# A minibinder against a murein L,D-transpeptidase family protein

The starting design is a helical minibinder of 90 residues that rests mainly on its third helix, with support from its second. Its target is a murein L,D-transpeptidase catalytic domain family protein from Gammaproteobacteria.

Target sequence: MLYTTLKGLLFSACCSFLFALNTATAQERPSNPFNYAPLGNDQSILVMLNKLSRAAPAANPRVISLALSALDCALTQGMSPARNLTVIDYSLVSTQPRLWVFDLATGKLLFQELVAHGMKTGKNFARNFSNTYGSHQTSLGLFRTKETYVGANGYSLRMEGLESGFNDKAMERAIVFHGADYVDLKLAKKLGHLGRSHGCPAVRRGIARKVIDTIKGEQFLFSYYPDQQWLAKSQFLNCSNNQSLAKN

Starting design: MSLVEQMMESVKKFMEKHKNNKNYLDVAESIYDRLEEIYKNPNGPDVPQKVSDIEMLIYELVEELPGDKLLKEMAKLVMKKKIEEDKKRQ

Predicted complex (target, then binder):
Amino acid sequence: MLYTTLKGLLFSACCSFLFALNTATAQERPSNPFNYAPLGNDQSILVMLNKLSRAAPAANPRVISLALSALDCALTQGMSPARNLTVIDYSLVSTQPRLWVFDLATGKLLFQELVAHGMKTGKNFARNFSNTYGSHQTSLGLFRTKETYVGANGYSLRMEGLESGFNDKAMERAIVFHGADYVDLKLAKKLGHLGRSHGCPAVRRGIARKVIDTIKGEQFLFSYYPDQQWLAKSQFLNCSNNQSLAKN
Amino acid sequence: MSLVEQMMESVKKFMEKHKNNKNYLDVAESIYDRLEEIYKNPNGPDVPQKVSDIEMLIYELVEELPGDKLLKEMAKLVMKKKIEEDKKRQ
Repeated sequence: MLYTTLKGLLFSACCSFLFALNTATAQERPSNPFNYAPLGNDQSILVMLNKLSRAAPAANPRVISLALSALDCALTQGMSPARNLTVIDYSLVSTQPRLWVFDLATGKLLFQELVAHGMKTGKNFARNFSNTYGSHQTSLGLFRTKETYVGANGYSLRMEGLESGFNDKAMERAIVFHGADYVDLKLAKKLGHLGRSHGCPAVRRGIARKVIDTIKGEQFLFSYYPDQQWLAKSQFLNCSNNQSLAKN
Repeated sequence: MSLVEQMMESVKKFMEKHKNNKNYLDVAESIYDRLEEIYKNPNGPDVPQKVSDIEMLIYELVEELPGDKLLKEMAKLVMKKKIEEDKKRQ
């Protein structure tokens, strides 16, 4: 409490000038993912955005920017340090890679994959999203990954939805990250869209264990769509430190 | 007949009924191939995953043909197979 308040006061008054002169954020920290500190300001976010955008030229920089803003909000609120960040852009057609996993210590792209959305979210274009149990729709926003288990979909990753009203029913809805054989472009050409789930993000079976083992354990996953209600009302996109980035 | 064999029979009937629709045939063949894999190795560790994949492929066809009786029967059979597999894991 006092540490957070003192930190804010120093940055808002005199330390803004000193912080701007101290561009130490231009140097990469050692590759120790458990010591990754919160980004803490717009300048640090812009440096990371540049690294991630160069690593993933097919990803929309605006979506990466929103994902970094949401992550920074979570870290500033005292959530566990992040080693990696997963970004899903559901505004892209399901038959294009629209999932990216970034290493935050190095700024490198670890994975670029297709990802399924929920059957009631849409066909090739995702258009309908929900937090409602039984909707068979994908949810939007920031998630925190949890433990793995073996269930009906095989090796699966539990995810906690962090955004009240938008995805915070995810655990209750049993929304998990898993592999599936219907995530396959050959089949998608016959269907007119990638195979779909009941709301879980699913990747191709052959990569699923690698992705899950990378992103498990209190890491962050950001699911994007240009939904005006979510963009306007998400507390993670409208965090006091990152408000200007969320409005662009 | 086992649930897998019953589903394989229903898929065969569906493919004959829709023999002039290549897209439906291709999806049905994908279902059949996965059922055949389960038939050949019914206690394999990946059977629950294959059953879940088959279920979703059946629902893809149900969405295109919502009144089709063979697809409705396949949906019932795959749900019974899921329950059967869940009981094995308890």

Early in helix 3, the binder's Gln49, Ser52 and Asp53 face the target's loop at Ala152 to Gly154 and two charged residues, Asp181 and Arg205. Midway along, Met56 lies against target Tyr182, Ser197 and His198. Farther on, Glu60 and Glu63 pair with target Arg196, and Glu64 with target Lys123.

All structures and effects here come from comparing computed predictions, with nothing measured.

## Opposite the target's Asp181

In round 1, what happens when binder Val27 to Ile is combined with Asp53 to Glu?

Predicted binding is far weaker, so the starting design remains the running best. Ile27, in helix 2, touches target Leu191 just as valine does. Glu53 keeps a negative charge beside target Asp181 and reaches Tyr182, but loses the salt bridge to Arg205. Elsewhere, binder Leu57 leaves target Leu187, while Gln49 gains a hydrogen bond to the target's Gly179 backbone. Repulsion without a compensating salt bridge may be the cost, although the two mutations are not separated.

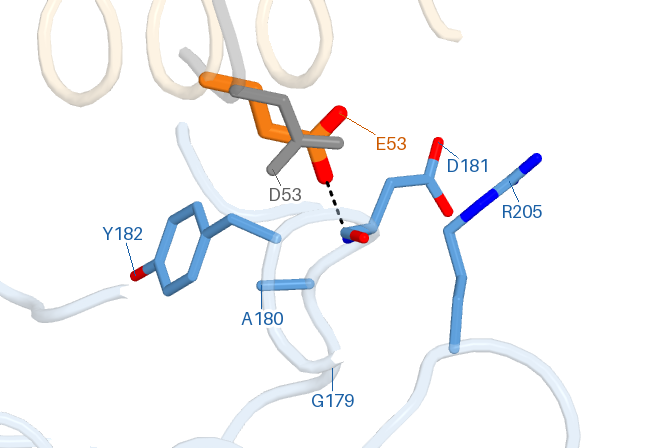
Asp53 to Glu near target Asp181, Tyr182 and Arg205, with the old side chain gray, the new one orange and target residues blue. Throughout, dashed lines are the polar contacts of just the one model drawn; some don't hold up in repeat predictions, and the text doesn't count them.

How does the design fare in round 2, with Asp53 to Ser and Ala75 to Leu?

It ranks far better and becomes the running best, carrying both mutations forward. Ser53 gives up the salt bridge to target Arg205, but hydrogen bonds to Asp181 without setting a like charge beside it. Binder Asp46 now pairs with Arg205, and binder Arg89 settles against target Gly151. Leu75, in helix 4, has no lasting contact with the target. Relief of repulsion is a plausible explanation, though a contribution from the leucine cannot be excluded.

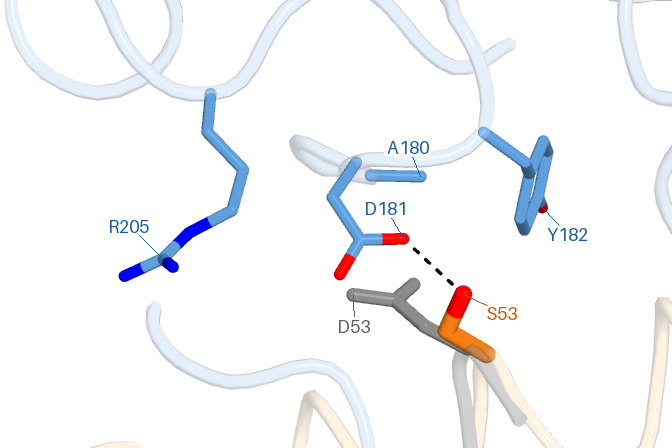
Asp53 to Ser, with target Ala180, Asp181, Tyr182 and Arg205.

## Along helix 3

What does Glu60 to Lys do in round 3?

The calculation strongly disfavors it. Glu60 lies against target Met119 and Leu191 and holds Arg196 through both a salt bridge and a hydrogen bond to its backbone. With lysine, the binder cannot be placed reliably, so its new contacts are unknown. A positive side chain would probably be repelled by the arginine that glutamate attracts.

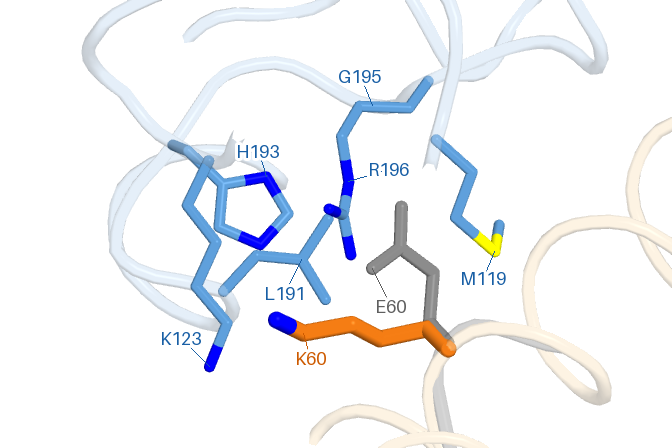
Glu60 to Lys, laid onto the earlier design's pose, near target Met119, Lys123, Leu191 and Arg196.

Round 4 changes Met56 to Asp. What follows?

This mutation is predicted to impair binding severely. In the running best, methionine fits its flexible, nonpolar side chain against target Tyr182, Ser197 and His198. The aspartate variant yields no trustworthy arrangement of the complex. A short, charged group would presumably leave this central space underfilled and be costly to remove from water.

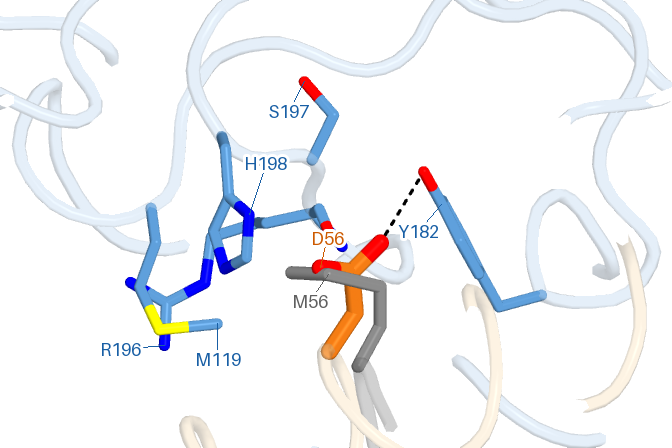
Met56 to Asp beside target Tyr182, Ser197 and His198.

Where does Glu60 to Leu leave the design in round 5?

It ranks far worse than the running best. Leucine might in principle suit target Met119 and Leu191, but it cannot reproduce glutamate's polar bonds to Arg196, and no dependable binding position emerges. This suggests that lysine's positive charge is only part of the problem in round 3: losing the carboxylate appears costly in itself.

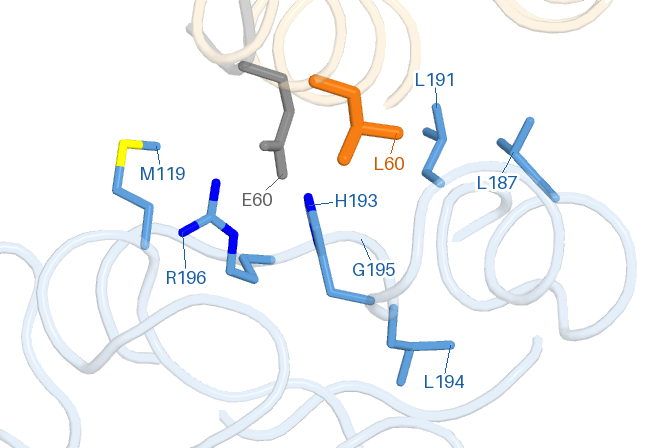
Glu60 to Leu among target Met119, Leu187, Leu191 and Arg196.

What is the effect of Gln49 to Arg in round 6?

Predicted binding is much weaker. Gln49, near the start of helix 3, rests on target Asn153 and Gly154 and hydrogen bonds to Arg205. Arginine gains a salt bridge to target Asp181 and a backbone hydrogen bond with Ala152, but brings its positive charge close to Arg205. Binder Asp46 loses its salt bridge to Arg205, and Ser53 its hydrogen bond to Asp181. The new charge pair seems to come at the expense of a better existing network.

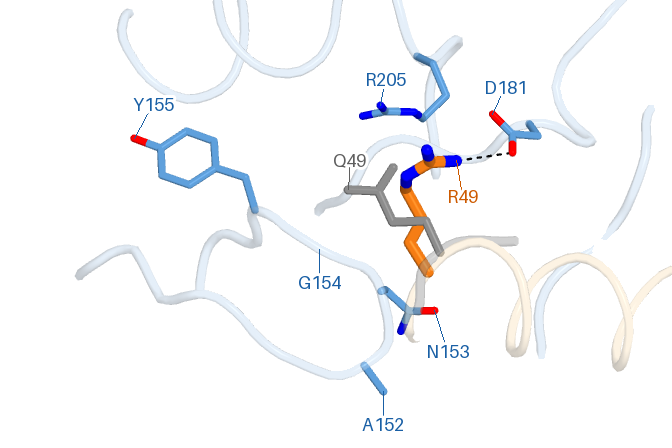
Gln49 to Arg, with target Ala152, Asn153, Asp181 and Arg205.

How does the calculation treat Glu63 to Asp in round 7?

The design ranks about the same, and the mutation is not kept. Aspartate, late in helix 3, preserves the salt bridge to target Arg196 and adds one to Lys120. Charge pairs exposed to water often contribute little, which may be why the addition brings no clear gain.

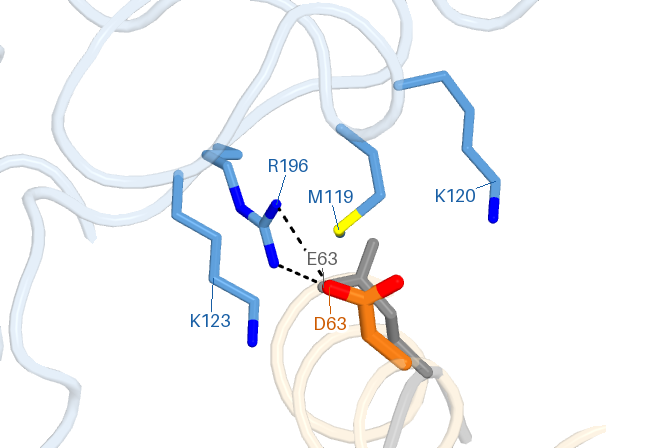
Glu63 to Asp near target Lys120, Lys123 and Arg196.

And what of the same exchange one turn earlier, Glu60 to Asp, in round 8?

Here predicted binding is weaker, though the drop is smaller than with lysine or leucine. Asp60 retains the salt bridge to target Arg196 and the contact with Leu191, and hydrogen bonds to His193. It no longer reaches Met119 or the Arg196 backbone. Along the helix, binder Gln49, Ser52 and Tyr59 lose contacts with target Asn153, Ala152 and His198, respectively. Charge apparently does part of the work at position 60, with glutamate's length also needed to seat the helix.

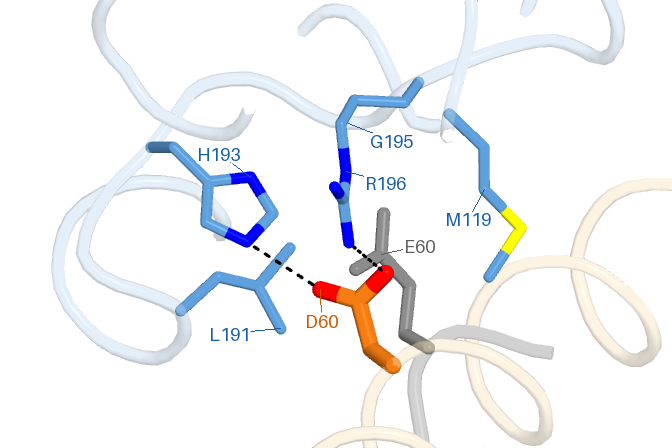
Glu60 to Asp beside target Met119, Leu191, His193 and Arg196.

## Helices 2 and 3 and the loop between them

Round 9 brings Glu29 to Gln. How does it compare?

Predicted binding is essentially unchanged, and Glu29 stays. Neither side chain at this helix 2 position makes a persistent contact with the target, so the charge probably matters little to the interface.

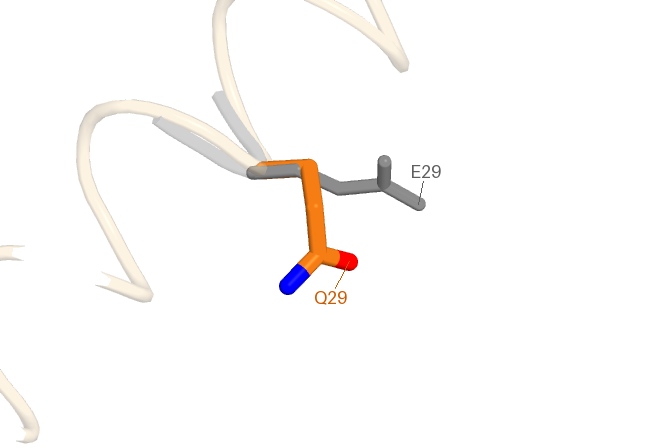
Glu29 to Gln, with no target residue near enough to be drawn.

What comes of Glu60 to Phe in round 10?

The variant ranks far worse. Of glutamate's target partners, the ring keeps only Leu191, giving up Met119 and the bonds to Arg196. Binder Ser52 also loses its hydrogen bond to the target's Ala152 backbone. As with leucine, nonpolar bulk seems a poor substitute for a well-placed carboxylate.

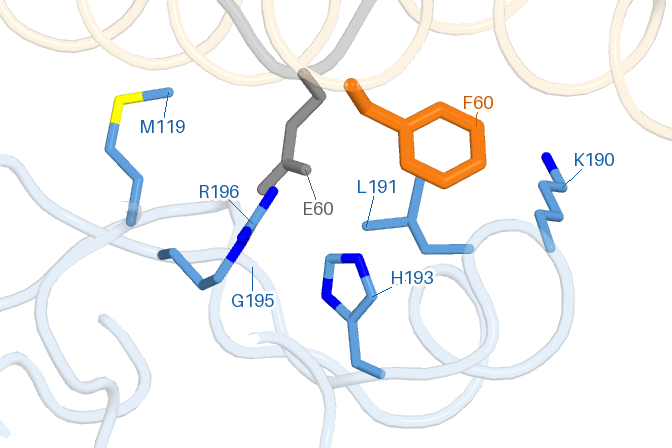
Glu60 to Phe, with target Met119, Leu191 and Arg196.

In round 11, how do Asp46 to Glu and Gln49 to Gly perform together?

The pair is disfavored by the calculation. In the loop before helix 3, Glu46 does not maintain aspartate's salt bridge to target Arg205. Gly49 only grazes target Ala152 and Arg205, lacking glutamine's packing and hydrogen bond. Binder Arg34 and Ser53 trade their earlier bonds with target Asp181 for hydrogen bonds to its backbone. A looser hold on Arg205 could explain the result, as could glycine's tendency to destabilize helices, but neither mutation can be singled out.

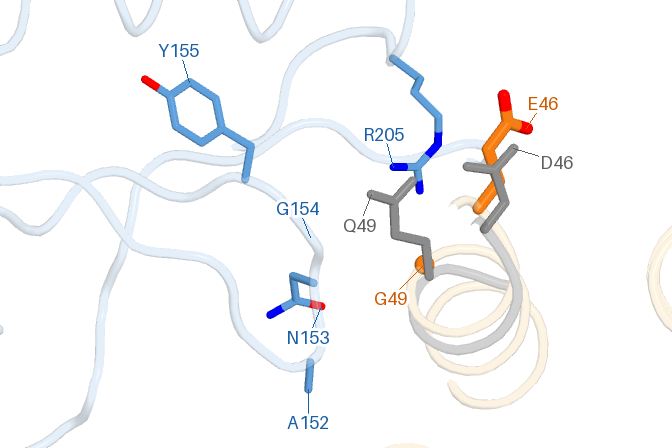
Gln49 to Gly and Asp46 to Glu near target Ala152, Asn153, Gly154 and Arg205.

Round 12 pairs Arg34 to Lys with Gln49 to Trp. What is the result?

Together they are predicted to impair binding. Arg34, in helix 2, forms a salt bridge with target Asp181, which lysine hardly reaches. Trp49 spreads over target Asn153, Gly154, Ala180 and Arg205 and bonds to the Gly179 backbone, but lacks glutamine's hydrogen bond to Arg205. Binder Ser30 and Ser52 gain hydrogen bonds, while Ser53 loses its own to Asp181. The added contacts may simply be worth less than those lost around Asp181, though each mutation's share is unknown.

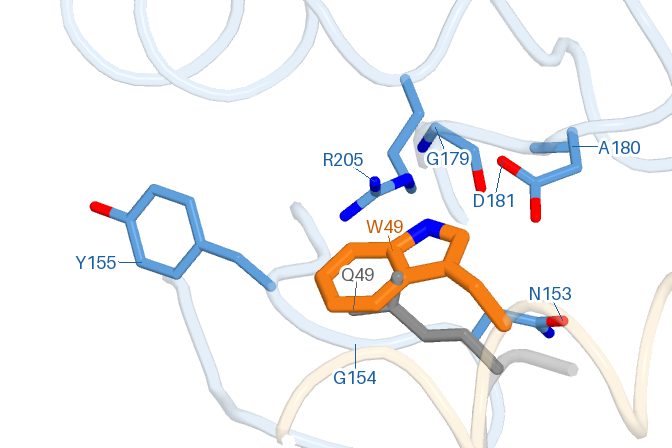
Gln49 to Trp among target Asn153, Gly154, Gly179, Ala180 and Arg205.

What do Tyr59 to Trp and Glu60 to Met produce in round 13?

Predicted binding is far weaker. Trp59 keeps tyrosine's contact with target Met119 but loses His198. Met60 touches target Leu191, His193 and Gly195, with no bond to Arg196. Binder Asn23 and Tyr24 gain contacts with target Lys190 and Leu191, while Ser53 and Leu57 lose theirs with Asp181 and Leu187. The outcome agrees with the other replacements of Glu60, although the tryptophan may contribute too.

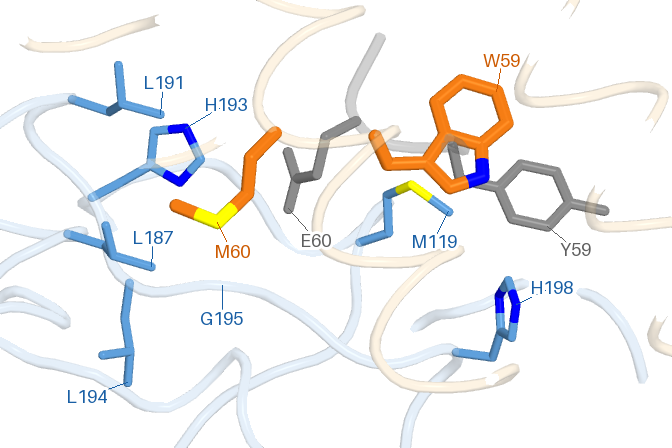
Glu60 to Met and Tyr59 to Trp, with target Met119, Leu191, His193 and His198.

## The edges of the interface

How does Pro48 to Ala affect the design in round 14?

It is predicted to improve binding, and this variant becomes the running best. Both proline and alanine merely brush target Ala152, so the contacts at this position do not explain the gain. Alanine might let the start of helix 3 settle more comfortably.

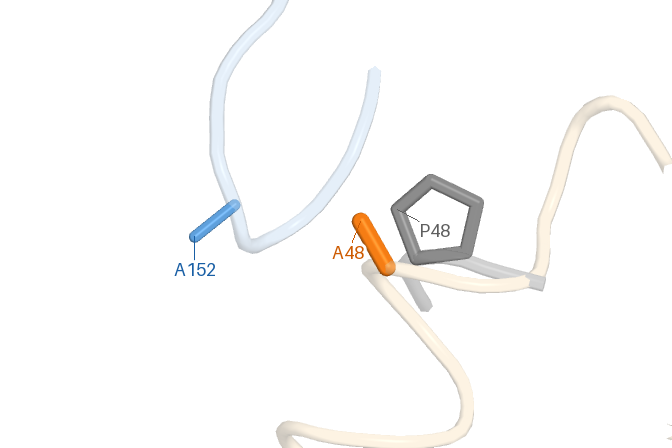
Pro48 to Ala beside target Ala152.

What happens in round 15, with Lys80 to Ala and Arg89 to Ala?

The design ranks worse, and both helix 4 mutations are dropped. Position 80 has no stable target contact before or after. Arg89 lies against target Gly151 and Ala152, and alanine loses that contact. This loss is the more visible explanation, but removing two positive charges could also affect the binder itself.

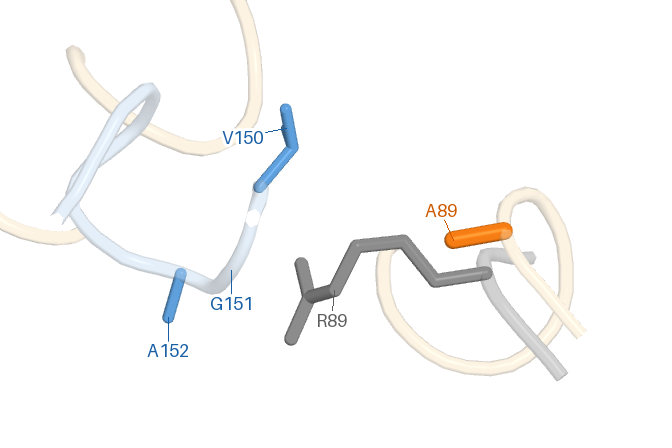
Arg89 to Ala near target Val150, Gly151 and Ala152.

With Ala48 now present, what does Glu63 to Asp do in round 16?

The calculation shows no clear preference, so Glu63 remains. Aspartate again keeps the salt bridge to target Arg196 and adds one to Lys120, while binder Tyr59 this time loses contact with target Met119. Either acid seems acceptable here, in contrast to position 60.

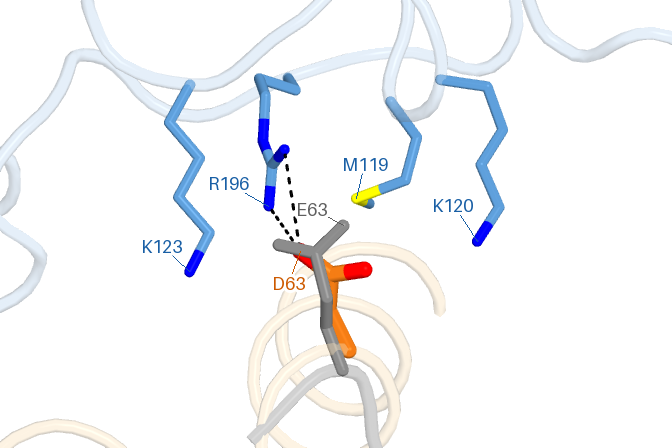
Glu63 to Asp, with target Met119, Lys120, Lys123 and Arg196.

## The whole interface

The best design overall comes from round 14 and carries Pro48 to Ala, Asp53 to Ser and Ala75 to Leu. It ranks far better than the start, and its interface is predicted with confidence.

Final design: MSLVEQMMESVKKFMEKHKNNKNYLDVAESIYDRLEEIYKNPNGPDVAQKVSSIEMLIYELVEELPGDKLLKEMLKLVMKKKIEEDKKRQ

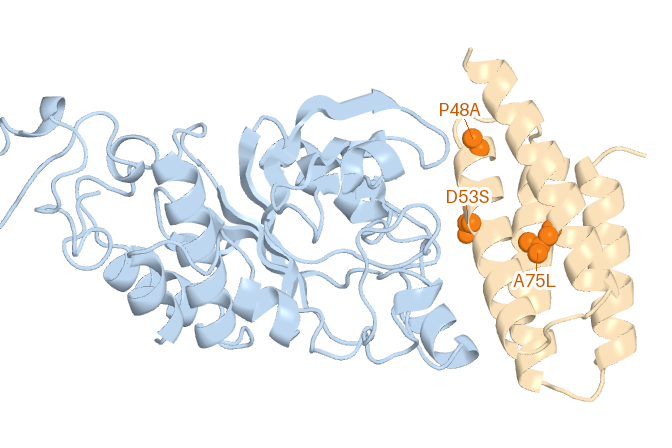
The final complex, with the target pale blue, the binder pale orange and the side chains that differ from the start as orange spheres.

The predictions favor a binder anchored by helix 3. At position 60 they prefer glutamate, which has both the charge to pair with target Arg196 and the length to reach its backbone. At position 56 they prefer methionine's nonpolar packing against target Tyr182 and His198, although aspartate is the only alternative tried.

Around target Asp181 and Arg205, the favored arrangement uses neutral hydrogen bonding from Gln49 and Ser53, flanked by salt bridges from Arg34 and Asp46. Alanine is preferred to proline at 48, and Arg89 appears worth keeping. The evidence for positions 34, 46, 53 and 89 comes from paired mutations and is less certain. Position 63 accepts either acid, and position 29 glutamate or glutamine.

The changes to avoid, according to the calculation, are a shorter, nonpolar or positive side chain at 60, aspartate at 56, arginine at 49 and probably an acid at 53, where it sits beside the target's own negative charge.